# An antibody Fv against a helical face of a Paenibacillaceae carrier domain

One leucine stands out on this face of the carrier domain-containing protein from Paenibacillaceae: both chains of the starting antibody Fv close around it. Hydrophobic helix side chains lie to one side of it, and acidic residues sit nearby. All structures and binding outcomes described here are computational estimates, and none has been measured.

Target sequence: MIQLTKEQEIMGFLRKTIANLTENPALEQELEDDQLIQQAGMDSVRIIKLIVEIELNYEIAFDDDELLTENFATLKVIGEQINQKLGVSL

Starting Fv: VH: EVQLVESGGGLVQPGGSLRLSCAASGFTYSRYGIHWVRQAPGKGLEWVAYINYKGDKKYYADSVKGRFTISADTSKNTAYLQMNSLRAEDTAVYYCARAGDIVYEGLIIMSPGRYWGQGTLVTVSS VL: DIQMTQSPSSLSASVGDRVTITCRASQSIGNDLAWYQQKPGKAPKLLIYSANMLYSGVPSRFSGSRSGTDFTLTISSLQPEDFATYYCQQYDIFPITFGQGTKVEIK

Modelled complex:
Amino acid sequence: MIQLTKEQEIMGFLRKTIANLTENPALEQELEDDQLIQQAGMDSVRIIKLIVEIELNYEIAFDDDELLTENFATLKVIGEQINQKLGVSL
Amino acid sequence: EVQLVESGGGLVQPGGSLRLSCAASGFTYSRYGIHWVRQAPGKGLEWVAYINYKGDKKYYADSVKGRFTISADTSKNTAYLQMNSLRAEDTAVYYCARAGDIVYEGLIIMSPGRYWGQGTLVTVSS
Amino acid sequence: DIQMTQSPSSLSASVGDRVTITCRASQSIGNDLAWYQQKPGKAPKLLIYSANMLYSGVPSRFSGSRSGTDFTLTISSLQPEDFATYYCQQYDIFPITFGQGTKVEIK
Repeated sequence: MIQLTKEQEIMGFLRKTIANLTENPALEQELEDDQLIQQAGMDSVRIIKLIVEIELNYEIAFDDDELLTENFATLKVIGEQINQKLGVSL
Repeated sequence: EVQLVESGGGLVQPGGSLRLSCAASGFTYSRYGIHWVRQAPGKGLEWVAYINYKGDKKYYADSVKGRFTISADTSKNTAYLQMNSLRAEDTAVYYCARAGDIVYEGLIIMSPGRYWGQGTLVTVSS
Repeated sequence: DIQMTQSPSSLSASVGDRVTITCRASQSIGNDLAWYQQKPGKAPKLLIYSANMLYSGVPSRFSGSRSGTDFTLTISSLQPEDFATYYCQQYDIFPITFGQGTKVEIK
């Protein structure tokens, strides 16, 4: 049985969500943690949709000054943002 | 914990008015759009109205446009649905629901309704 | 306005059956489609968002899929607690619209 860390669970969610938003299933496995998601098909609108889905799934909210597309540039950065909000929300 | 509680339903004659309230509690942040969704007895769900969290964007179903007004009072964490010129076909359970949204370059990017109240019954009958 | 045509309107099935409910959008909505479960006298509960994303705490026997403007909710092995009415909802553009509902009855 393989146990997933909280970070691995967040990365899995992000990968599935981005694959869904881009309609590119291969990205779930092929998107790298430090790869720029805009180069993988995540335009500005899709990034906003990702933020909305993160807020839904984790029951968190980003402040207005955090809603810049460059603040969600890679899986690694997005994961750090989520972890920070979960600690603050808790 | 998050709770939504509707109130203000009741029996009213055709042509009358009612004001529904949707009181929110347990939210640690306020960035939610508010929807009213109704369900006539034995029927399906019908979306009625929406207001974004800033209160500056409002949308209505055609069936209620000009008769219903959605509003919010952030100081009370409460949304309202003012229903005027009520008709028999407005008889329904009215739910409020909250969903996250982000306004981006004039677009509203929405999530579906995560939080729902218990509903309040409005009966429009002679 | 986007019409959501849901079928069937009702079905009866036995515990353990695979149940499929479909919803068609009258125009493209991308993946902006949710599925709700509603039991009598209760508010709807979110099951699926973004066409195929399982909402937290929802049993894994529920799944969603999309092909173009056709959307499917599947219950892989029906349980007694799944007796309910199911609605699809598009949330791509206003006005927000729901399917007519599918009542699932346990034999």

Numbering is sequential along each chain. Binder residues carry the prefix H: (heavy) or L: (light), and target residues have none. The leucine is L56. Each round is built on, and compared with, the best design so far.

## The heavy-chain loops and their light-chain neighbours

In round 1, under H:Y104F + L:Y55K, predicted affinity moves downward. In CDR-H3, H:F104 lies against S44, V45 and I48 just as the tyrosine does. In CDR-L2, L:Y55 touches L56 and hydrogen-bonds to E59, whereas the lysine holds neither. Although L:N31 gains a hydrogen bond to N20, the lost cover beside L56 is the likelier influence. The pair is dropped.

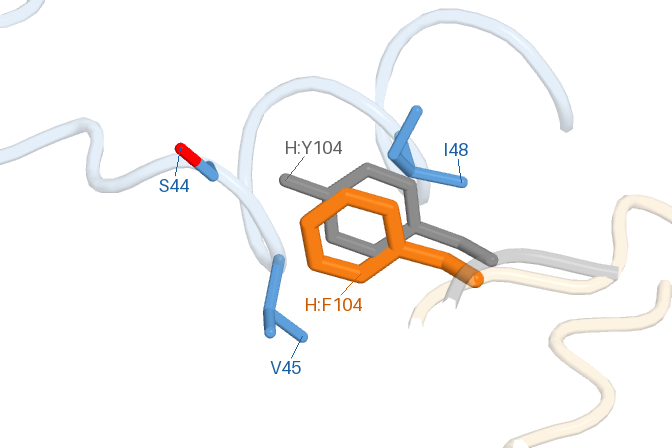
H:Y104F beside S44, V45 and I48, with the old side chain gray, the new one orange and target residues blue. Only one of the repeated predictions is pictured each time, with dashes for its possible hydrogen bonds; the text follows the consensus of the predictions, so the two can differ.

In round 2, H:S30R + H:D101E, taken as a pair, appears to favor predicted binding. Position H:30 in CDR-H1 has no lasting contact before or after, and the longer H:E101 in CDR-H3 only grazes V52. Nearby, H:R31 gains a salt bridge to D64, while H:Y29 loses I60 and H:I102 loses L67. The benefit may be indirect, and neither edit can be credited alone. Both are carried forward.

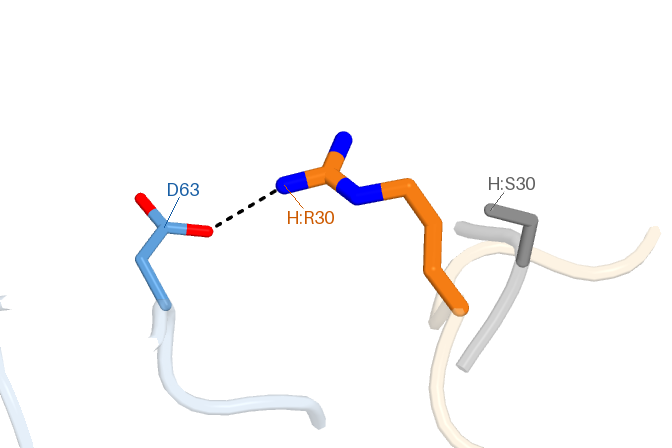
H:S30R shown with D63.

Round 3 introduces H:Y29M + H:S111W, which is predicted to destabilize the complex greatly. The methionine gives up the tyrosine's contact with A61. In CDR-H3, the small H:S111 rests on L56, and tryptophan spreads across V52, E55 and L56. More contact need not mean a better fit, and the bulky ring may crowd the helix, though its effect is not isolated. Neither edit is kept.

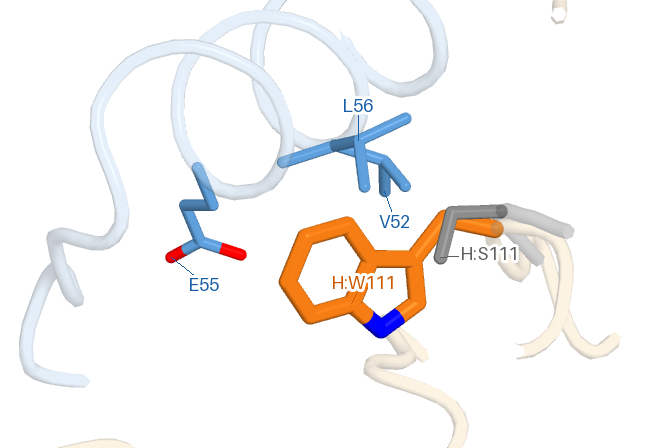
H:S111W with V52, E55 and L56.

In round 4, the outcome of H:Y29F + H:V103D is no real change in predicted binding. H:F29 also lets go of A61, which suggests that this contact matters little and points toward the tryptophan in round 3. Position H:103 stays clear of the target as either valine or aspartate, probably leaving room for a charge. The pair is set aside.

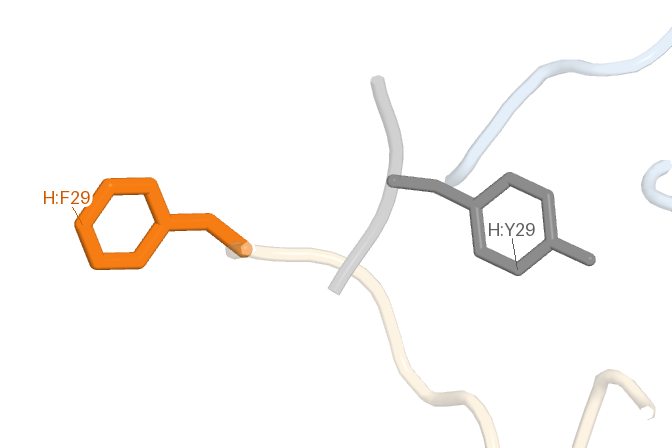
H:Y29F with the old binder overlaid on the new pose and no target residue near enough to draw.

Under H:G100P, in round 5, computed affinity stays about level. The CDR-H3 glycine only brushes V52, while the proline ring meets E55 and L56. H:I109 also gains V52, and L:Y49 and L:S56 reach N57. These added contacts do not explain the flat result, and the edit is not adopted here.

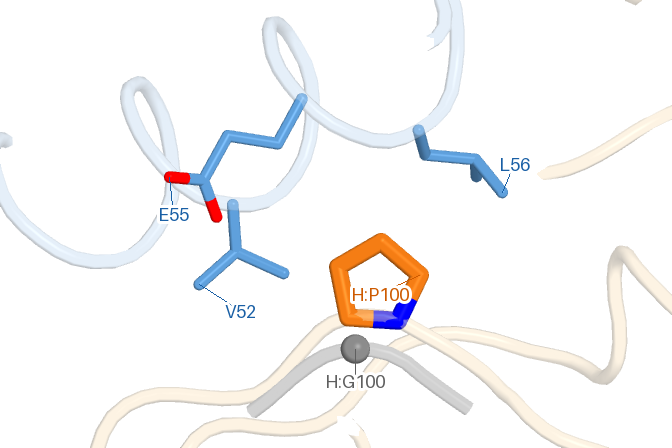
H:G100P with V52, E55 and L56.

In round 6, H:I102E + L:Y49K appears to disfavor binding strongly, and the model no longer places the Fv with confidence. Beforehand, H:I102 in CDR-H3 sits among I48, I51 and V52, and the framework residue L:Y49 covers E53 and L56 and hydrogen-bonds to N57. No new contacts can be read reliably, but putting charges against these largely nonpolar surfaces is plausibly costly. Both edits are discarded.

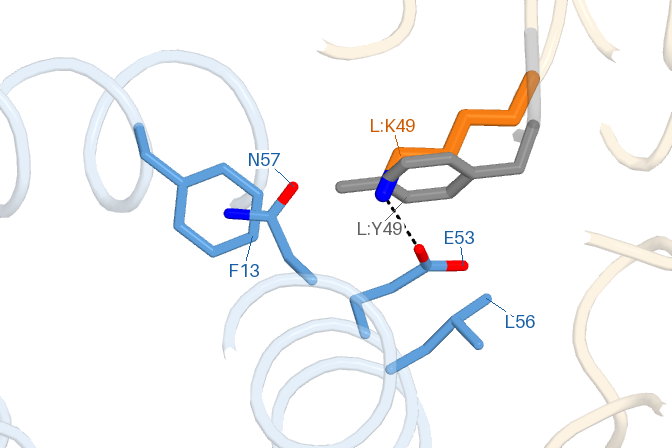
L:Y49K with F13, E53, L56 and N57.

Round 7 brings H:Y29E + H:R30H, which leaves the modelled complex about as stable as before. The glutamate loses A61, and the histidine skims A61, F62 and D63, where the arginine has no steady partner. This stretch of CDR-H1 seems tolerant of charge changes. The pair is not retained.

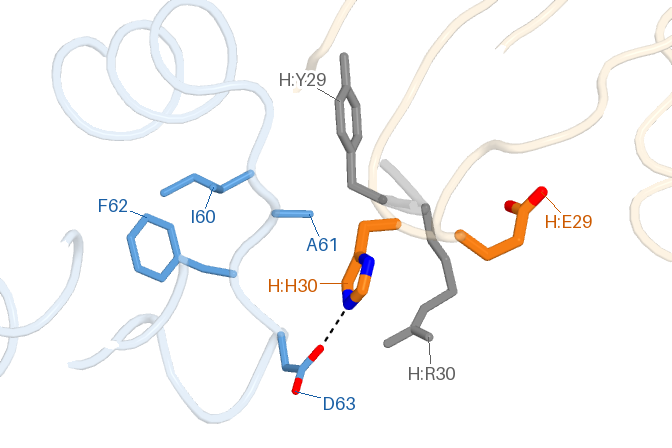
H:Y29E + H:R30H with I60, A61, F62 and D63.

## Around L56 and E59

In round 8, the outcome of L:Y55L is a gain in predicted binding. Leucine keeps the contact with L56 but surrenders the tyrosine's hydrogen bond to E59. Meanwhile H:R114 in CDR-H3 gains hydrogen bonds to the backbone of L56 and N57 and lies against E59. A smaller nonpolar neighbour may let the arginine settle at the helix end while still covering L56, which the lysine of round 1 does not do. The edit is carried forward.

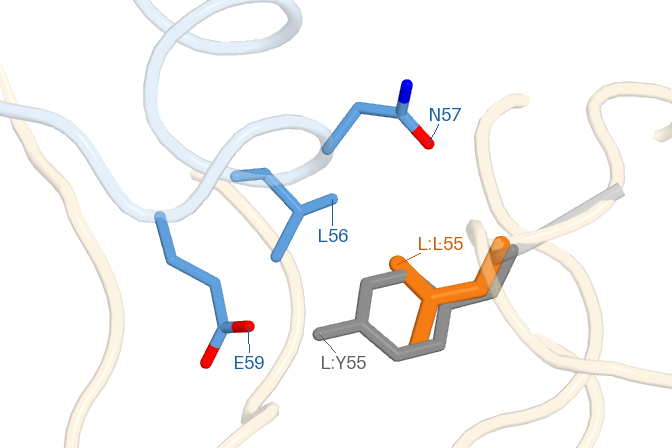
L:Y55L with L56, N57 and E59.

Under H:Y115R, in round 9, predicted affinity hardly moves. At the base of CDR-H3, a hydrogen bond to E59 becomes a salt bridge, while L:N31 loses its bond to the N20 backbone. E59 already pairs with H:R114, so further positive charge may add little. The tyrosine stays.

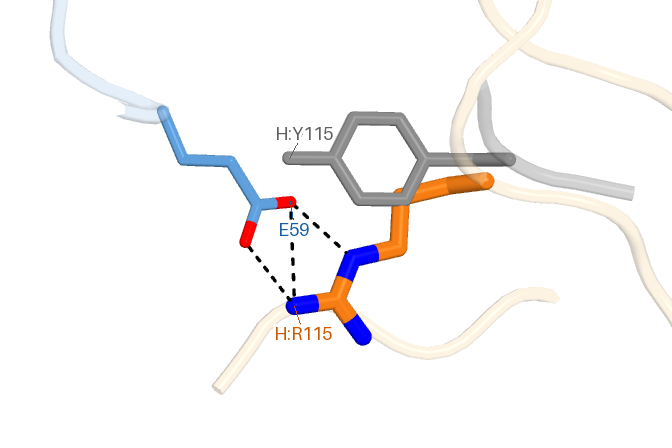
H:Y115R with E59.

In round 10, H:R114Y + L:D32S appears to disfavor computed binding. The tyrosine still touches L56 and E59 and hydrogen-bonds to E59, but lacks the arginine's salt bridge and backbone bonds. In CDR-L1, serine removes only a faint contact with K49. Elsewhere, L:M53 loses T17, and the hydrogen bond to N57 passes from L:S56 to L:Y49. Losing the arginine is the more probable cause, and the pair is dropped.

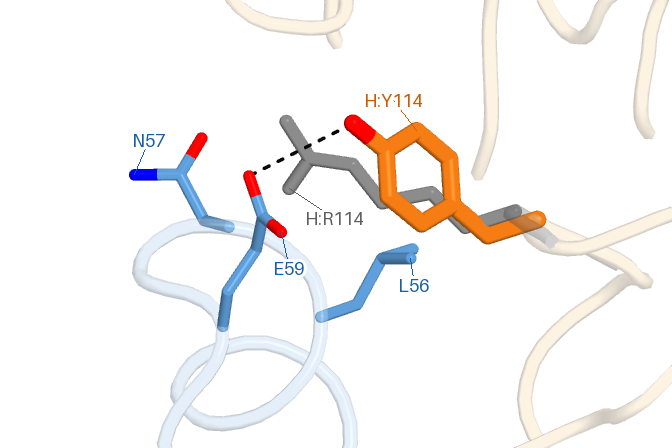
H:R114Y with L56, N57 and E59.

## The hydrophobic patch and CDR-L2

Round 11 applies H:I102L + L:Y49N, which sharply destabilizes the predicted complex. Leucine meets I48, I51 and V52 as isoleucine does, though with different branching. Asparagine keeps L56 but lacks the ring that lies along E53, and H:R31 loses its salt bridge to D64. Either the altered shape or the missing aromatic surface could be responsible. Neither edit is kept.

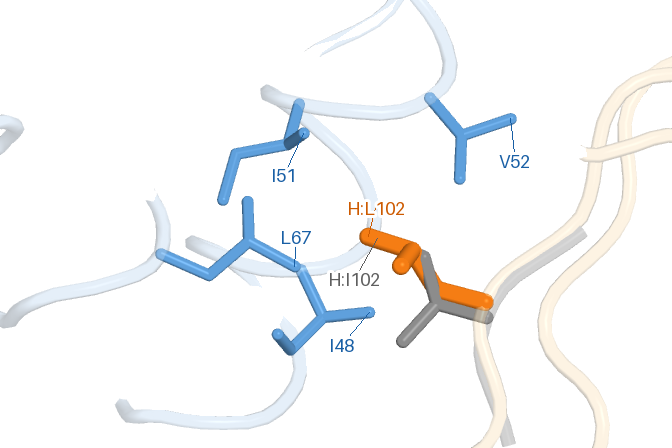
H:I102L with I48, I51, V52 and L67.

In round 12, the outcome of L:S50E + L:S56Y is a loss of predicted binding. In CDR-L2, L:S50 hydrogen-bonds to E53. Glutamate keeps the backbone bond to N20 and gains a salt bridge to K49, but brings its negative charge close to E53. L:Y56 retains the backbone bond to N57 and adds contact with E9. Repulsion from E53 plausibly outweighs these additions, and the pair is discarded.

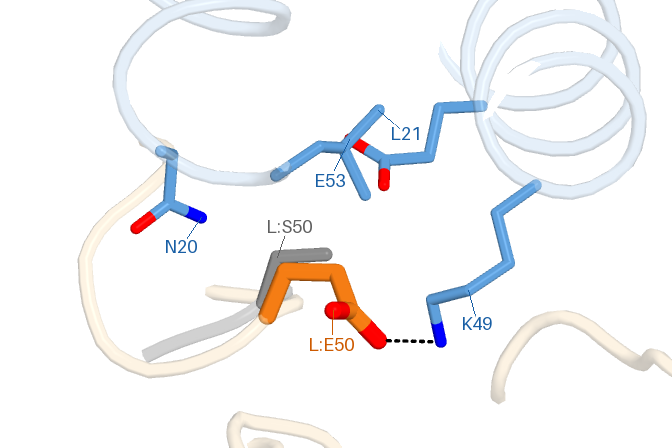
L:S50E with N20, L21, K49 and E53.

Under H:G100P + L:N52A, in round 13, predicted affinity moves upward. Proline again exchanges a glancing contact with V52 for E55 and L56. In CDR-L2, alanine gives up the asparagine's hydrogen bonds involving K16 and N20 and only brushes N20, which gains a bond from L:S50. H:T28 and H:Y29 reach E59, while L:L55 loses L56. Since proline alone is neutral on the earlier background of round 5, the gain may come from the alanine or from the combination. Both are carried forward.

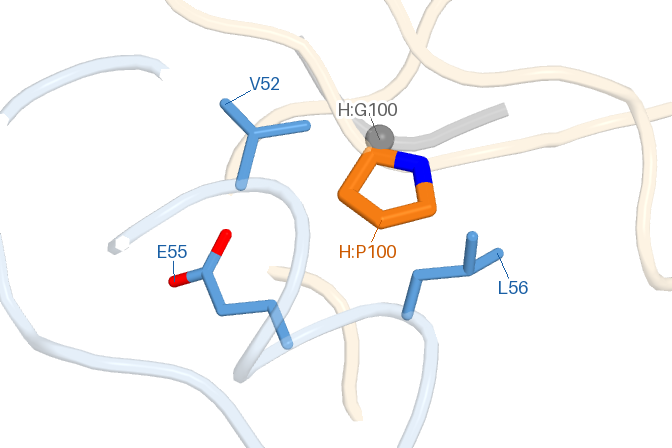
H:G100P with V52, E55 and L56.

## CDR-H1 and the helical contacts of both chains

Taken on its own, H:Y29D in round 14 appears binding-neutral in the model. The tyrosine lies against E59, whereas aspartate only grazes A61, and H:T28 loses its bond to the E59 backbone. These peripheral contacts seem dispensable. The edit is set aside.

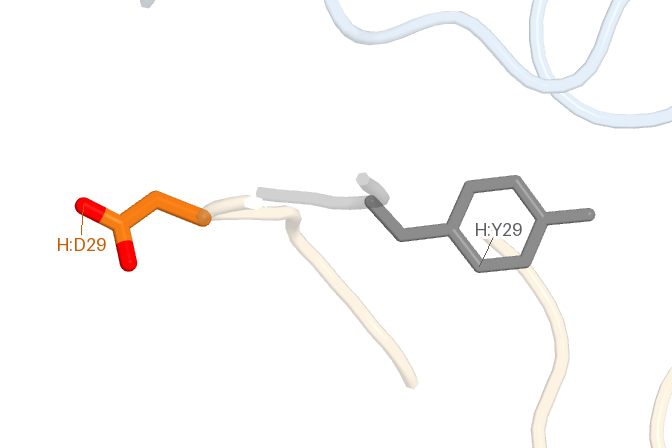
H:Y29D with the old binder overlaid on the new pose and no target residue near enough to draw.

Round 15 tests H:I102L + L:M53H, which greatly destabilizes the computed complex. Leucine again keeps I48, I51 and V52. In CDR-L2, L:M53 stretches over F13, K16, T17 and N20, and histidine keeps all but N20 while adding a hydrogen bond to T17. L:S50 loses a bond to N20, and H:Y29 leaves E59. A rigid polar ring may suit this surface less than methionine does, but the leucine, shared with round 11, is also suspect. Both are dropped.

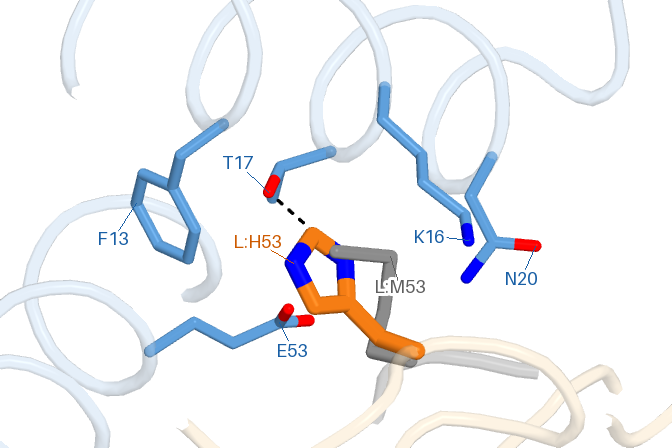
L:M53H with F13, K16, T17, N20 and E53.

In round 16, the outcome of H:Y29F + H:M110I is no appreciable change in predicted binding. Phenylalanine keeps the contact with E59, and position H:110 in CDR-H3 just grazes V52 with either side chain. The interface seems indifferent to these conservative swaps, which are not retained.

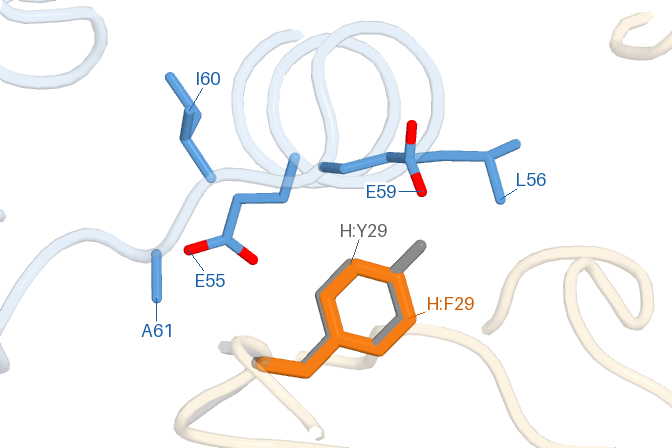
H:Y29F with E55, L56, E59, I60 and A61.

Under H:I102V + H:Y115K, in round 17, predicted affinity holds roughly steady. Valine keeps I48 and V52 but falls short of I51, and lysine replaces the tyrosine's hydrogen bond to E59 with a salt bridge. H:F27 gains E59, I60 and A61 as H:T28 and H:Y29 lose E59. Valine shares isoleucine's β-branch and leucine does not, so shape may matter at H:102, although no edit there is tested alone. The pair is set aside.

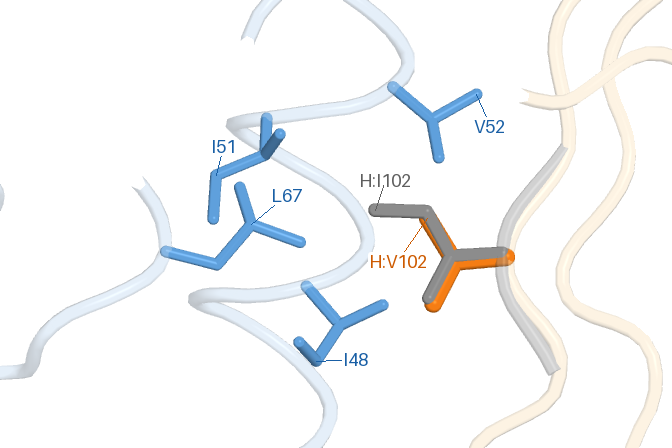
H:I102V with I48, I51, V52 and L67.

In round 18, H:R31L + L:Y49F appears neutral for predicted binding. In CDR-H1, leucine trades the arginine's salt bridges to E55 and D64 and its bond to the F62 backbone for contact with A61. L:F49 keeps E53 and L56 and adds F13 and N57. H:I109 gains V52, while H:T28 and H:Y29 lose E59 and H:R30 loses D63. Either the arginine contributes less than its contacts suggest, or the phenylalanine compensates. Neither edit is adopted.

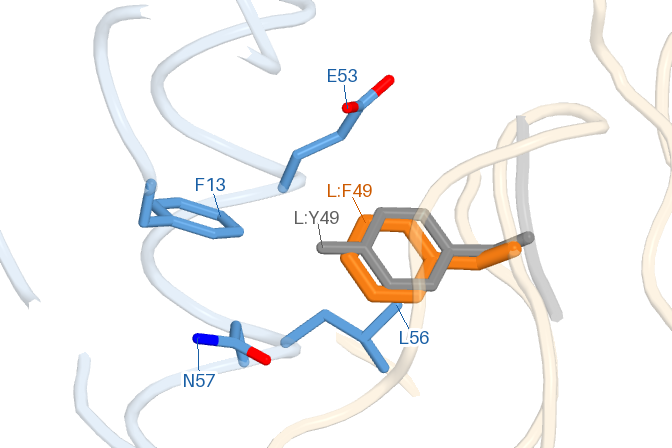
L:Y49F with F13, E53, L56 and N57.

## The whole interface

The best design overall is that of round 13, carrying H:S30R + H:G100P + H:D101E + L:N52A + L:Y55L. It is predicted to bind far better than the start, with a confidently modelled interface in which H:R30 now forms a salt bridge to D63.

Final Fv: VH: EVQLVESGGGLVQPGGSLRLSCAASGFTYRRYGIHWVRQAPGKGLEWVAYINYKGDKKYYADSVKGRFTISADTSKNTAYLQMNSLRAEDTAVYYCARAPEIVYEGLIIMSPGRYWGQGTLVTVSS VL: DIQMTQSPSSLSASVGDRVTITCRASQSIGNDLAWYQQKPGKAPKLLIYSAAMLLSGVPSRFSGSRSGTDFTLTISSLQPEDFATYYCQQYDIFPITFGQGTKVEIK

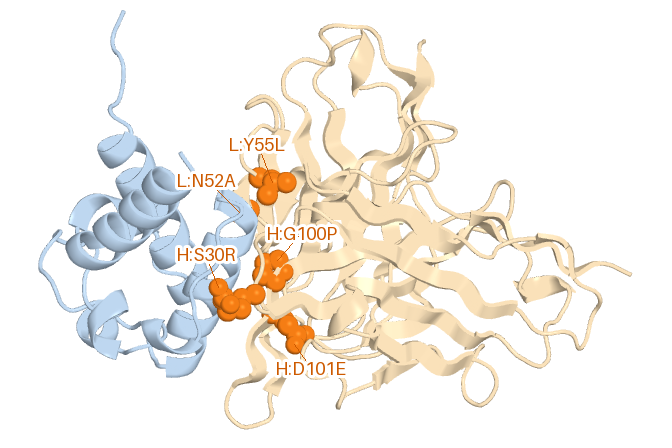
The final complex, with the target pale blue, the binder pale orange and side chains that differ from the start as orange spheres.

The predictions favor close, uncrowded cover of L56, supplied by H:P100, H:S111, H:P112, L:L46 and L:Y49. They point to a small residue at H:111 and an aromatic ring at L:49. At the helix end, they favor arginine at H:114 to engage E59 and the backbone, with leucine beside it at L:55. The patch of I48, I51 and V52 seems to want a β-branched hydrophobic residue at H:102, flanked by H:Y104 and H:I109. Near N20, the favored arrangement is L:S50, L:A52 and L:M53.

Positions H:29, H:103 and H:115 appear tolerant, and extra salt bridges to E59 bring no predicted gain. The changes to avoid, each inferred from paired edits, are glutamate or leucine at H:102, bulk at H:111, tyrosine at H:114, lysine or asparagine at L:49, lysine at L:55, histidine at L:53, and an acid at L:50 next to E53.